# Nanobody variants against a Pseudomonas DUF7716 protein

The target was a DUF7716 domain-containing protein from an unclassified Pseudomonas.

Target sequence: MNTFEVKEPILISTLIETVRLGHEFDDDLCLYSSDAADRIRADLVCYLDDYPDVVNDKDHYSTFVTTNNLHLLYYGEQFKDVMINALTQKPQASIGEIIEALNYYMENDDFLDHKLTPSA

Starting nanobody, numbered sequentially along the chain: QVQLQESGGGLVQPGGSLRLSCAASGDTSGIILVGWYRQSPGKQRELVATITSSGLAIHVYSVKGRFTISRENAKNAWYLQMNSLKPEDTGVYYCHALQLDEPGSWGQGTQVTVSS

Structure prediction before any mutation:
């Protein structure tokens, strides 16, 4: 894959910026993090790896994910959808505003309305 | 506003070394991370390495063991030490400062050419 390396660390803010620069994001991958925090921070380290398999109605994560005690942060399709939605609403959104949109979606399963949110 | 200026690029033979510098001026207190990016002719600008304000450095796989990002203790300068250079490392290298609530700041770039 030519844009982002799987199983290698990347900062979430760098991933966001690289996608904004026009690099193709492979939404057949998921974002994982060692931090089980409730919210994404700008300096959060994440990893790209495969979607979990479903075995007997339970998620079965890769050896890389389990061995490194990583947690699913975002399904790739959802990450890409939030990115597209946020940038379509506000093409010049700051990294903080995009992270807010990602956190809002995690909490509400819905897109943040940037036109109703004051600039932070 | 943060202004960035890169320096240290040049022409070098394969296997050679260069050290790039990024100097920041203006209000640097809000910088949360700095990255080096490069752009080869006809390609998109791609990430090379990042370093956080706490000193965590992350390098992309293609440069691990050859390149090292670092920062000055005063937090106003960042460096990219490039060793074992290959022709595919040729490009314009940009430094980028990320602030949470403002658009990112880019330098003007410095040319690195690896050719025999």

All structures and outcomes below are computed predictions, not laboratory measurements.

## CDR3 and accompanying CDR2 positions

Trial 1 introduced L56I and L98P into the starting design, which served as the initial reference. Binder L56 in CDR2 grazed target V45, and L98 in CDR3 packed against target I95. Following these edits, the binder was predicted to bind less tightly. Both new residues kept the same partners and binder I58 reached target I10, but the framework lost Q44's packing on target H23 and Y61's backbone hydrogen bond to target E5. Proline restricts the backbone and may have altered how the binder sat, although its effect was not isolated.

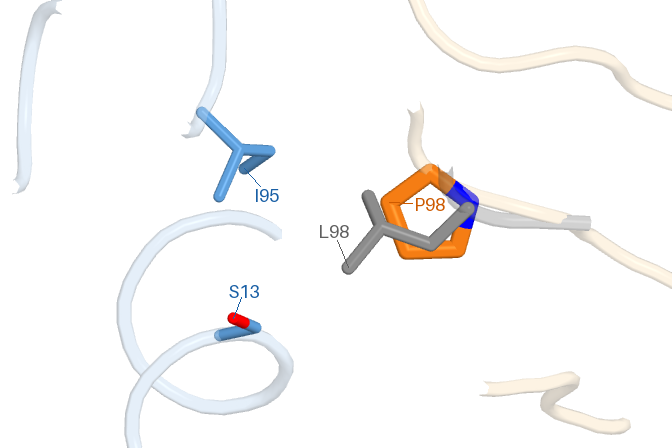
L98P is shown beside target S13 and I95, with the old side chain gray, the new one orange and target residues blue. Here and below, any dashes link polar atoms that lie close in one sampled model; some don't hold up in repeat predictions, and the text doesn't count them.

Trial 2 paired L100I and D101E in CDR3. Binder L100 lay against target G96 and formed a backbone-to-backbone hydrogen bond with it, while D101 brushed target S94 and A120. The variant was modelled as a looser binder than the reference. I100 packed on target A42 and hydrogen-bonded through its backbone to S94, I95 and G96, and E101 only skimmed S94. Binder L98 also reached target S13. These contacts did not explain the decline.

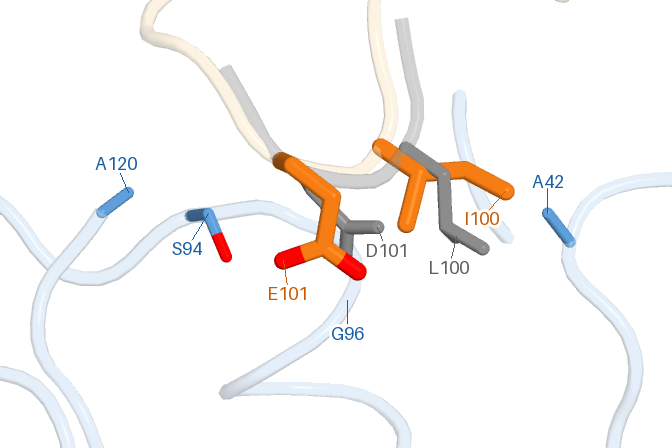
L100I and D101E are shown with target A42, S94, G96 and A120.

Trial 3 combined T50M in CDR2 with L98F. Binder T50 rested on target T14, and L98 on target I95. The calculations gave reason to expect much weaker binding. No reliable binding arrangement emerged, so new contacts could not be assigned. Both replacements were larger, and either may have crowded the target helix it faced.

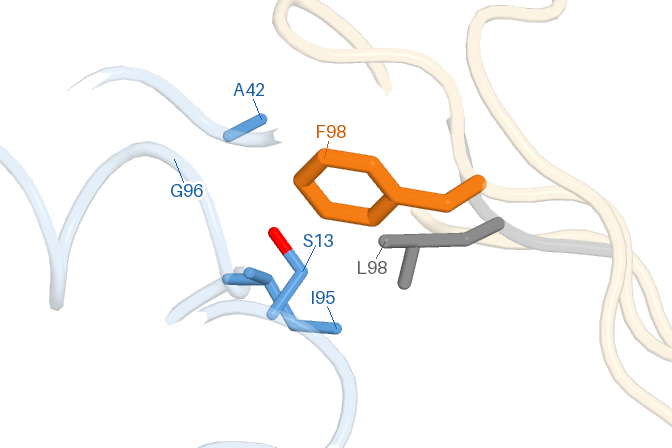
L98F is shown with target S13, A42, I95 and G96.

Trial 4 made H96D and D101V in CDR3. Binder H96 packed against target E17, and D101 lay at the fringe of target S94 and A120. After these edits, the binder was predicted to hold the target far less tightly. The model again failed to place it with confidence. An aspartate beside E17 would bring like charges together, a plausible cause that could not be separated from the loss of D101.

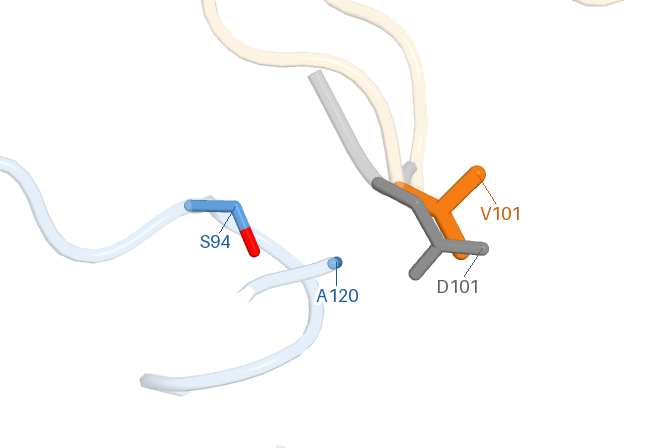
D101V is shown with target S94 and A120.

Trial 5 exchanged isomers with I58L in CDR2 and L98I. Binder I58 covered target P9 and L11, while L98 met target I95. Predicted binding was about on par with the reference, which was retained. L58 added target I10, I98 added target S13, and binder I32 settled against target A42. The exchanges preserved size and hydrophobicity, which probably explains why they were tolerated, but the wider contact brought no clear gain.

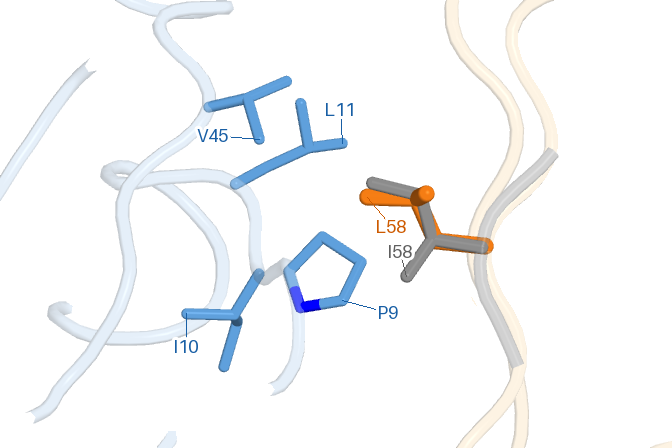
I58L is shown with target P9, I10, L11 and V45.

Trial 6 tested L56F and D101T. Both original residues were peripheral, with binder L56 near target V45 and D101 near target S94 and A120. There was reason to expect weaker binding from this pair. F56 packed on V45 and T101 on A120, while binder I58 and L98 picked up target I10 and S13, respectively. The added packing left the decline unexplained, though D101 may have had a role in shaping CDR3.

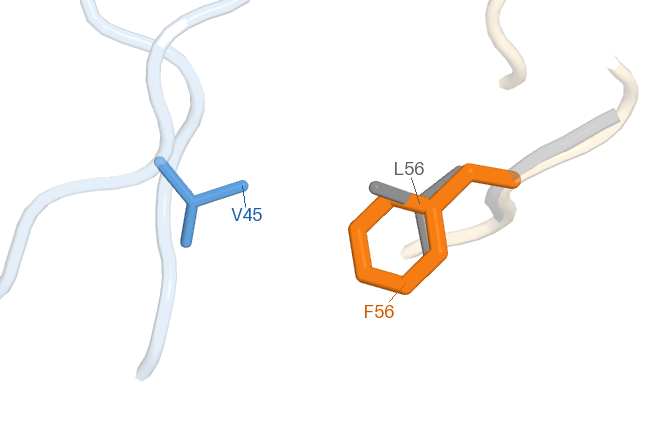
L56F is shown beside target V45.

Trial 7 joined L98I with G104S in CDR3. Binder L98 touched target I95, whereas G104 had no consistent partner. With these edits, the binder was predicted to bind more tightly, and it became the reference. I98 spanned target S13 and I95, and S104 hydrogen-bonded to target E17. A serine hydroxyl suits a carboxylate, and replacing glycine may also have steadied the loop. The level outcome of trial 5, which shared L98I, pointed toward the serine without isolating it.

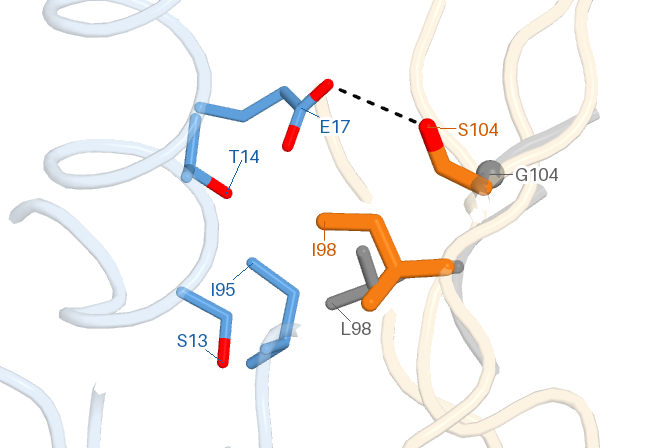
L98I and G104S are shown with target S13, T14, E17 and I95.

## CDR1, CDR2 and CDR3 around the target helices

Trial 8 introduced L33W in CDR1 and I98P. Binder L33 packed on target L11, and I98 on target S13 and I95. The variant was modelled as roughly equal to the reference and was not carried forward. It adopted a different pose, with W33 against target I10 and T14 and P98 against target E5. The outcome therefore said little about whether either residue suited the original arrangement.

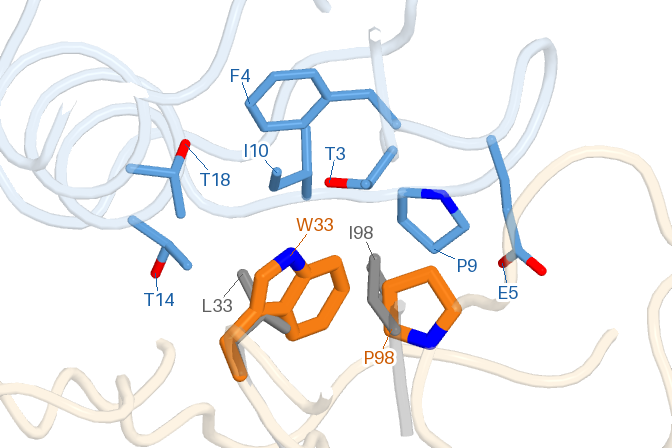
L33W and I98P are shown with target T3, F4, E5, P9, I10, T14 and T18, with the old binder laid onto the new pose.

Trial 9 made T50S and S54N in CDR2. Binder T50 pressed on target T14, while S54 made no lasting contact. The predictions indicated stronger binding, and this variant became the reference. S50 only grazed target L11 and T14, and N54 still lacked a steady partner. Removing the threonine methyl may have eased the fit against the helix, consistent with the methionine result in trial 3. An indirect contribution from N54 remained possible.

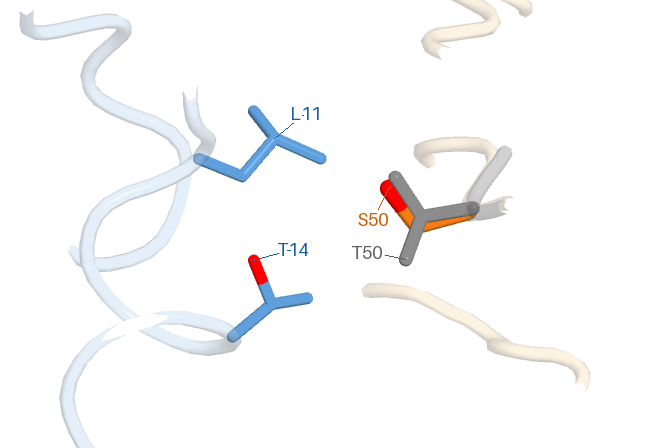
T50S is shown with target L11 and T14.

Trial 10 combined D101I with the reversion S104G. Binder D101 brushed target S94 and A120, and S104 touched target E17 only lightly in this reference. Following the edits, the binder was predicted to bind less tightly. I101 skimmed S94, and G104 had no stable contact. The loss of the serine, the aspartate or both may have loosened CDR3, since neither had much direct contact to give up.

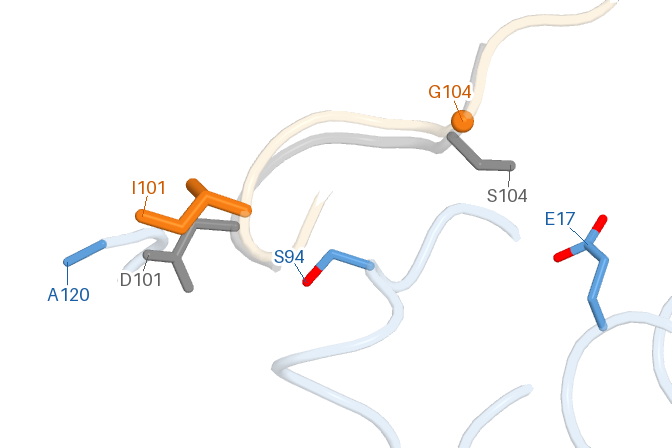
D101I and S104G are shown with target E17, S94 and A120.

Trial 11 tested I32N in CDR1 and I98M. Binder I32 packed against target A42, and I98 against target S13 and I95. This variant was modelled as looser than the reference. N32 retained only a faint contact with A42, while M98 kept both partners and extended to target E17. A polar amide is a poorer match for an alanine methyl, and flexible methionine may cost more to order on binding. Either could have contributed.

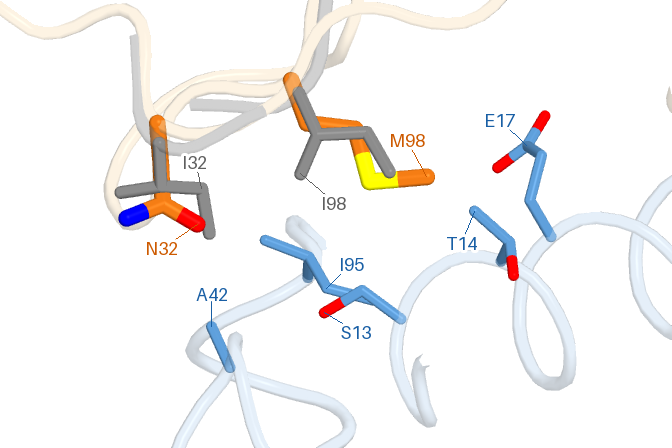
I98M and I32N are shown with target S13, T14, E17, A42 and I95.

Trial 12 paired S50F with L100M. Binder S50 lay lightly against target L11 and T14, while L100 packed on target G96 and made backbone hydrogen bonds to S94 and G96. There was reason to expect far weaker binding. F50 contacted target I10, L11 and T14, and M100 kept G96 and gained A42 but lost the bond to S94. Binder S104 regained its hydrogen bond to target E17, yet I58 left target L11 and W106 left E17. As in trial 3, bulk at position 50 was a likely cause, here apparently displacing other packing.

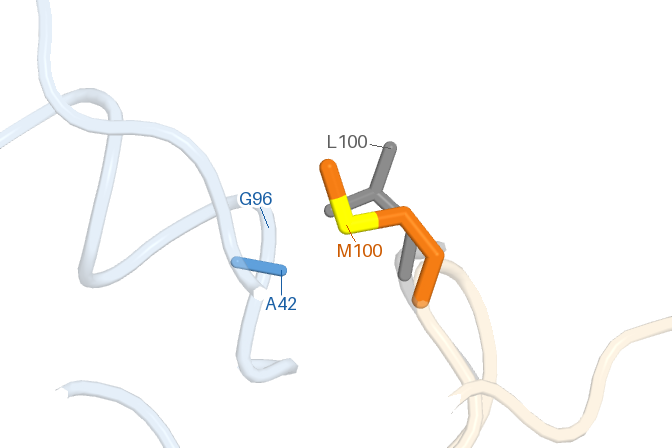
L100M is shown with target A42 and G96.

## The loops facing target L11, D43 and G96

Trial 13 combined L33I, I58L, Q99T and L100I. In the reference, binder L33 only brushed target L11, S13, T14 and A42, and I58 packed on target P9 and L11. Binder Q99 grazed target I95, and L100 held target S94 and G96 through its backbone. With these edits, the binder was predicted to bind more tightly, and it became the reference. I33 packed on target L11 and D43, L58 added target I10, and framework R45 gained target L21. T99 and I100 kept their predecessors' contacts. A closer hydrophobic fit around L11 was a plausible reason, but no single edit could be credited, and I58L and L100I had appeared earlier without a net gain.

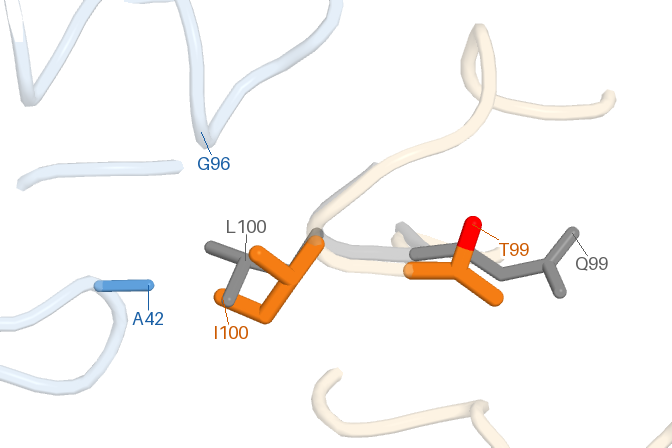
L100I and Q99T are shown with target A42 and G96.

Trial 14 made I33L, N54G, I100L and P103V. Binder I33 packed on target L11 and D43, N54 had no regular partner, I100 engaged target S94 and G96, and P103 skimmed target Q92 and S94. The variant was modelled as far looser than the reference. The pose shifted, leaving L100 faintly touching target D43 without its backbone bonds, and G54 and V103 with no steady contact. L33 packed on target L11, S13 and T14, and binder I32 on A42 and D43. Binder L47 traded target I10 for F4, while R45 lost target L21 and L58 lost target P9. Since leucines at 33 and 100 had supported the original pose, greater loop flexibility from G54 or the loss of P103 was a reasonable suspect.

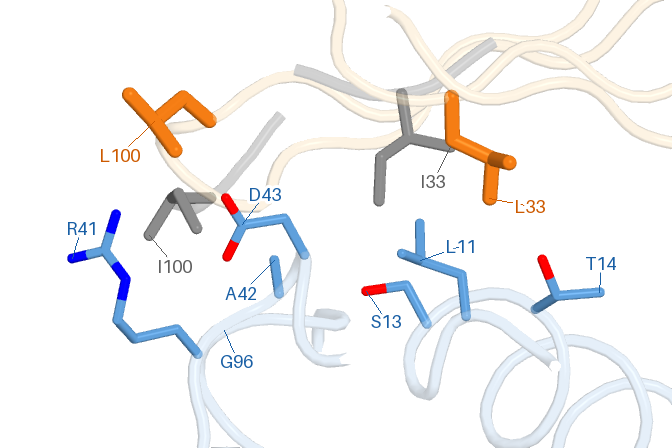
I33L and I100L are shown with target L11, S13, T14, R41, A42, D43 and G96.

Trial 15 introduced I33V and N54R. Binder I33 sat against target L11 and D43, while N54 had no persistent contact. Binding was expected to be much weaker, and no dependable pose was obtained. Valine may have underfilled the space beside L11, or the long, charged arginine may have disturbed CDR2, but no contacts were available to test either idea.

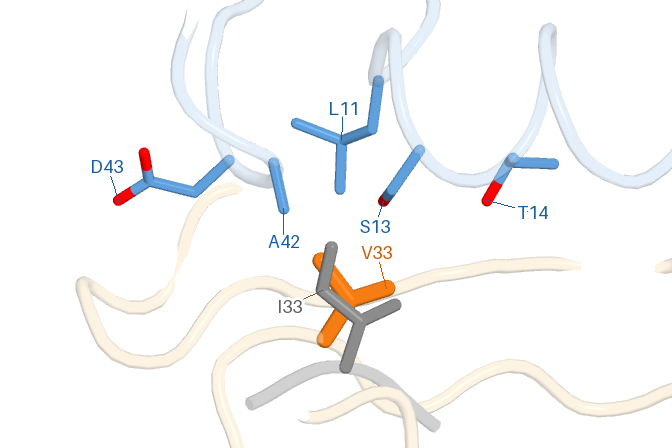
I33V is shown with target L11, S13, T14, A42 and D43.

Trial 16 combined T52R in CDR2 with H96Y, I100L and P103H. Binder T52 packed on target L11 and H96 on target E17. Binder I100 bonded to target S94 and G96, and P103 brushed target Q92 and S94. Following these edits, the binder was predicted to bind far less tightly. In a shifted pose, R52 kept L11 and hydrogen-bonded to the backbone of target D43, Y96 hydrogen-bonded to E17, and binder E102 bonded to the backbone of target A42. H103 only grazed S94 and A120. However, L100 lost all steady contact, I98 left target I95, L47 left target I10, and Y61 kept only packing on target E5. As in trial 14, replacing P103 coincided with the loss of the backbone bonds at position 100, which the new polar contacts apparently could not offset.

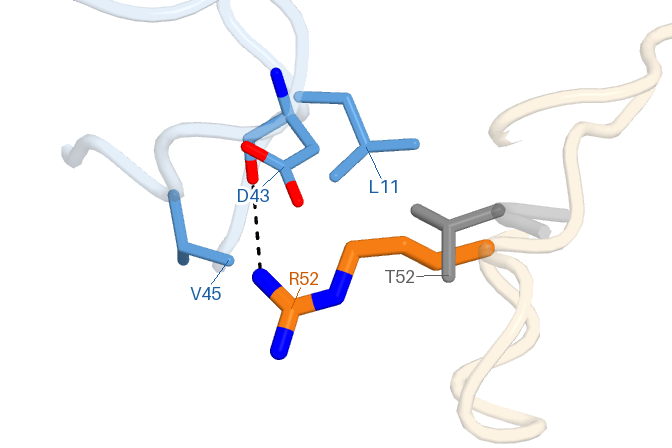
T52R is shown with target L11, D43 and V45.

## The resulting interface

The best design came from trial 13 and carried L33I, T50S, S54N, I58L, L98I, Q99T, L100I and G104S. It was predicted to bind far better than the starting nanobody, with a confidently modelled interface.

Final sequence: QVQLQESGGGLVQPGGSLRLSCAASGDTSGIIIVGWYRQSPGKQRELVASITSNGLALHVYSVKGRFTISRENAKNAWYLQMNSLKPEDTGVYYCHAITIDEPSSWGQGTQVTVSS

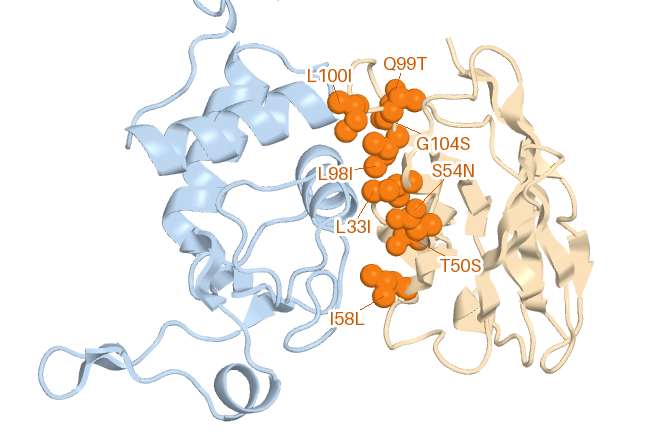
The whole final complex is shown with the target pale blue, the binder pale orange and the side chains that differ from the start as orange spheres.

The predictions favored medium-sized aliphatic side chains around target P9, I10 and L11, supplied by binder I33, L47 and L58 alongside T52. Opposite target T14, they favored a small residue at position 50. In CDR3, they favored isoleucine at 98 against target S13 and I95, and a backbone at 100 positioned to hydrogen-bond with target S94 and G96. Target E17 was best served by binder H96 and W106, with S104 as an occasional hydrogen-bond donor.

The framework carried the rest of the interface and was never edited. Binder Y37, R45 and W106 packed on target L21, Q44 and R45 hydrogen-bonded to target G22 and H23, respectively, Y61 bonded through its backbone to target E5, and K64 formed a salt bridge with target E8.

The predictions disfavored variants with bulk at 50, an acid at 96, phenylalanine or methionine at 98, a polar residue at 32, or replacements for L56, D101 or P103. All of these came with other edits, so each caution is an inference. Overall, the predictions favored modest changes that preserved the pose and the CDR3 backbone bonds over larger side chains that merely added contacts.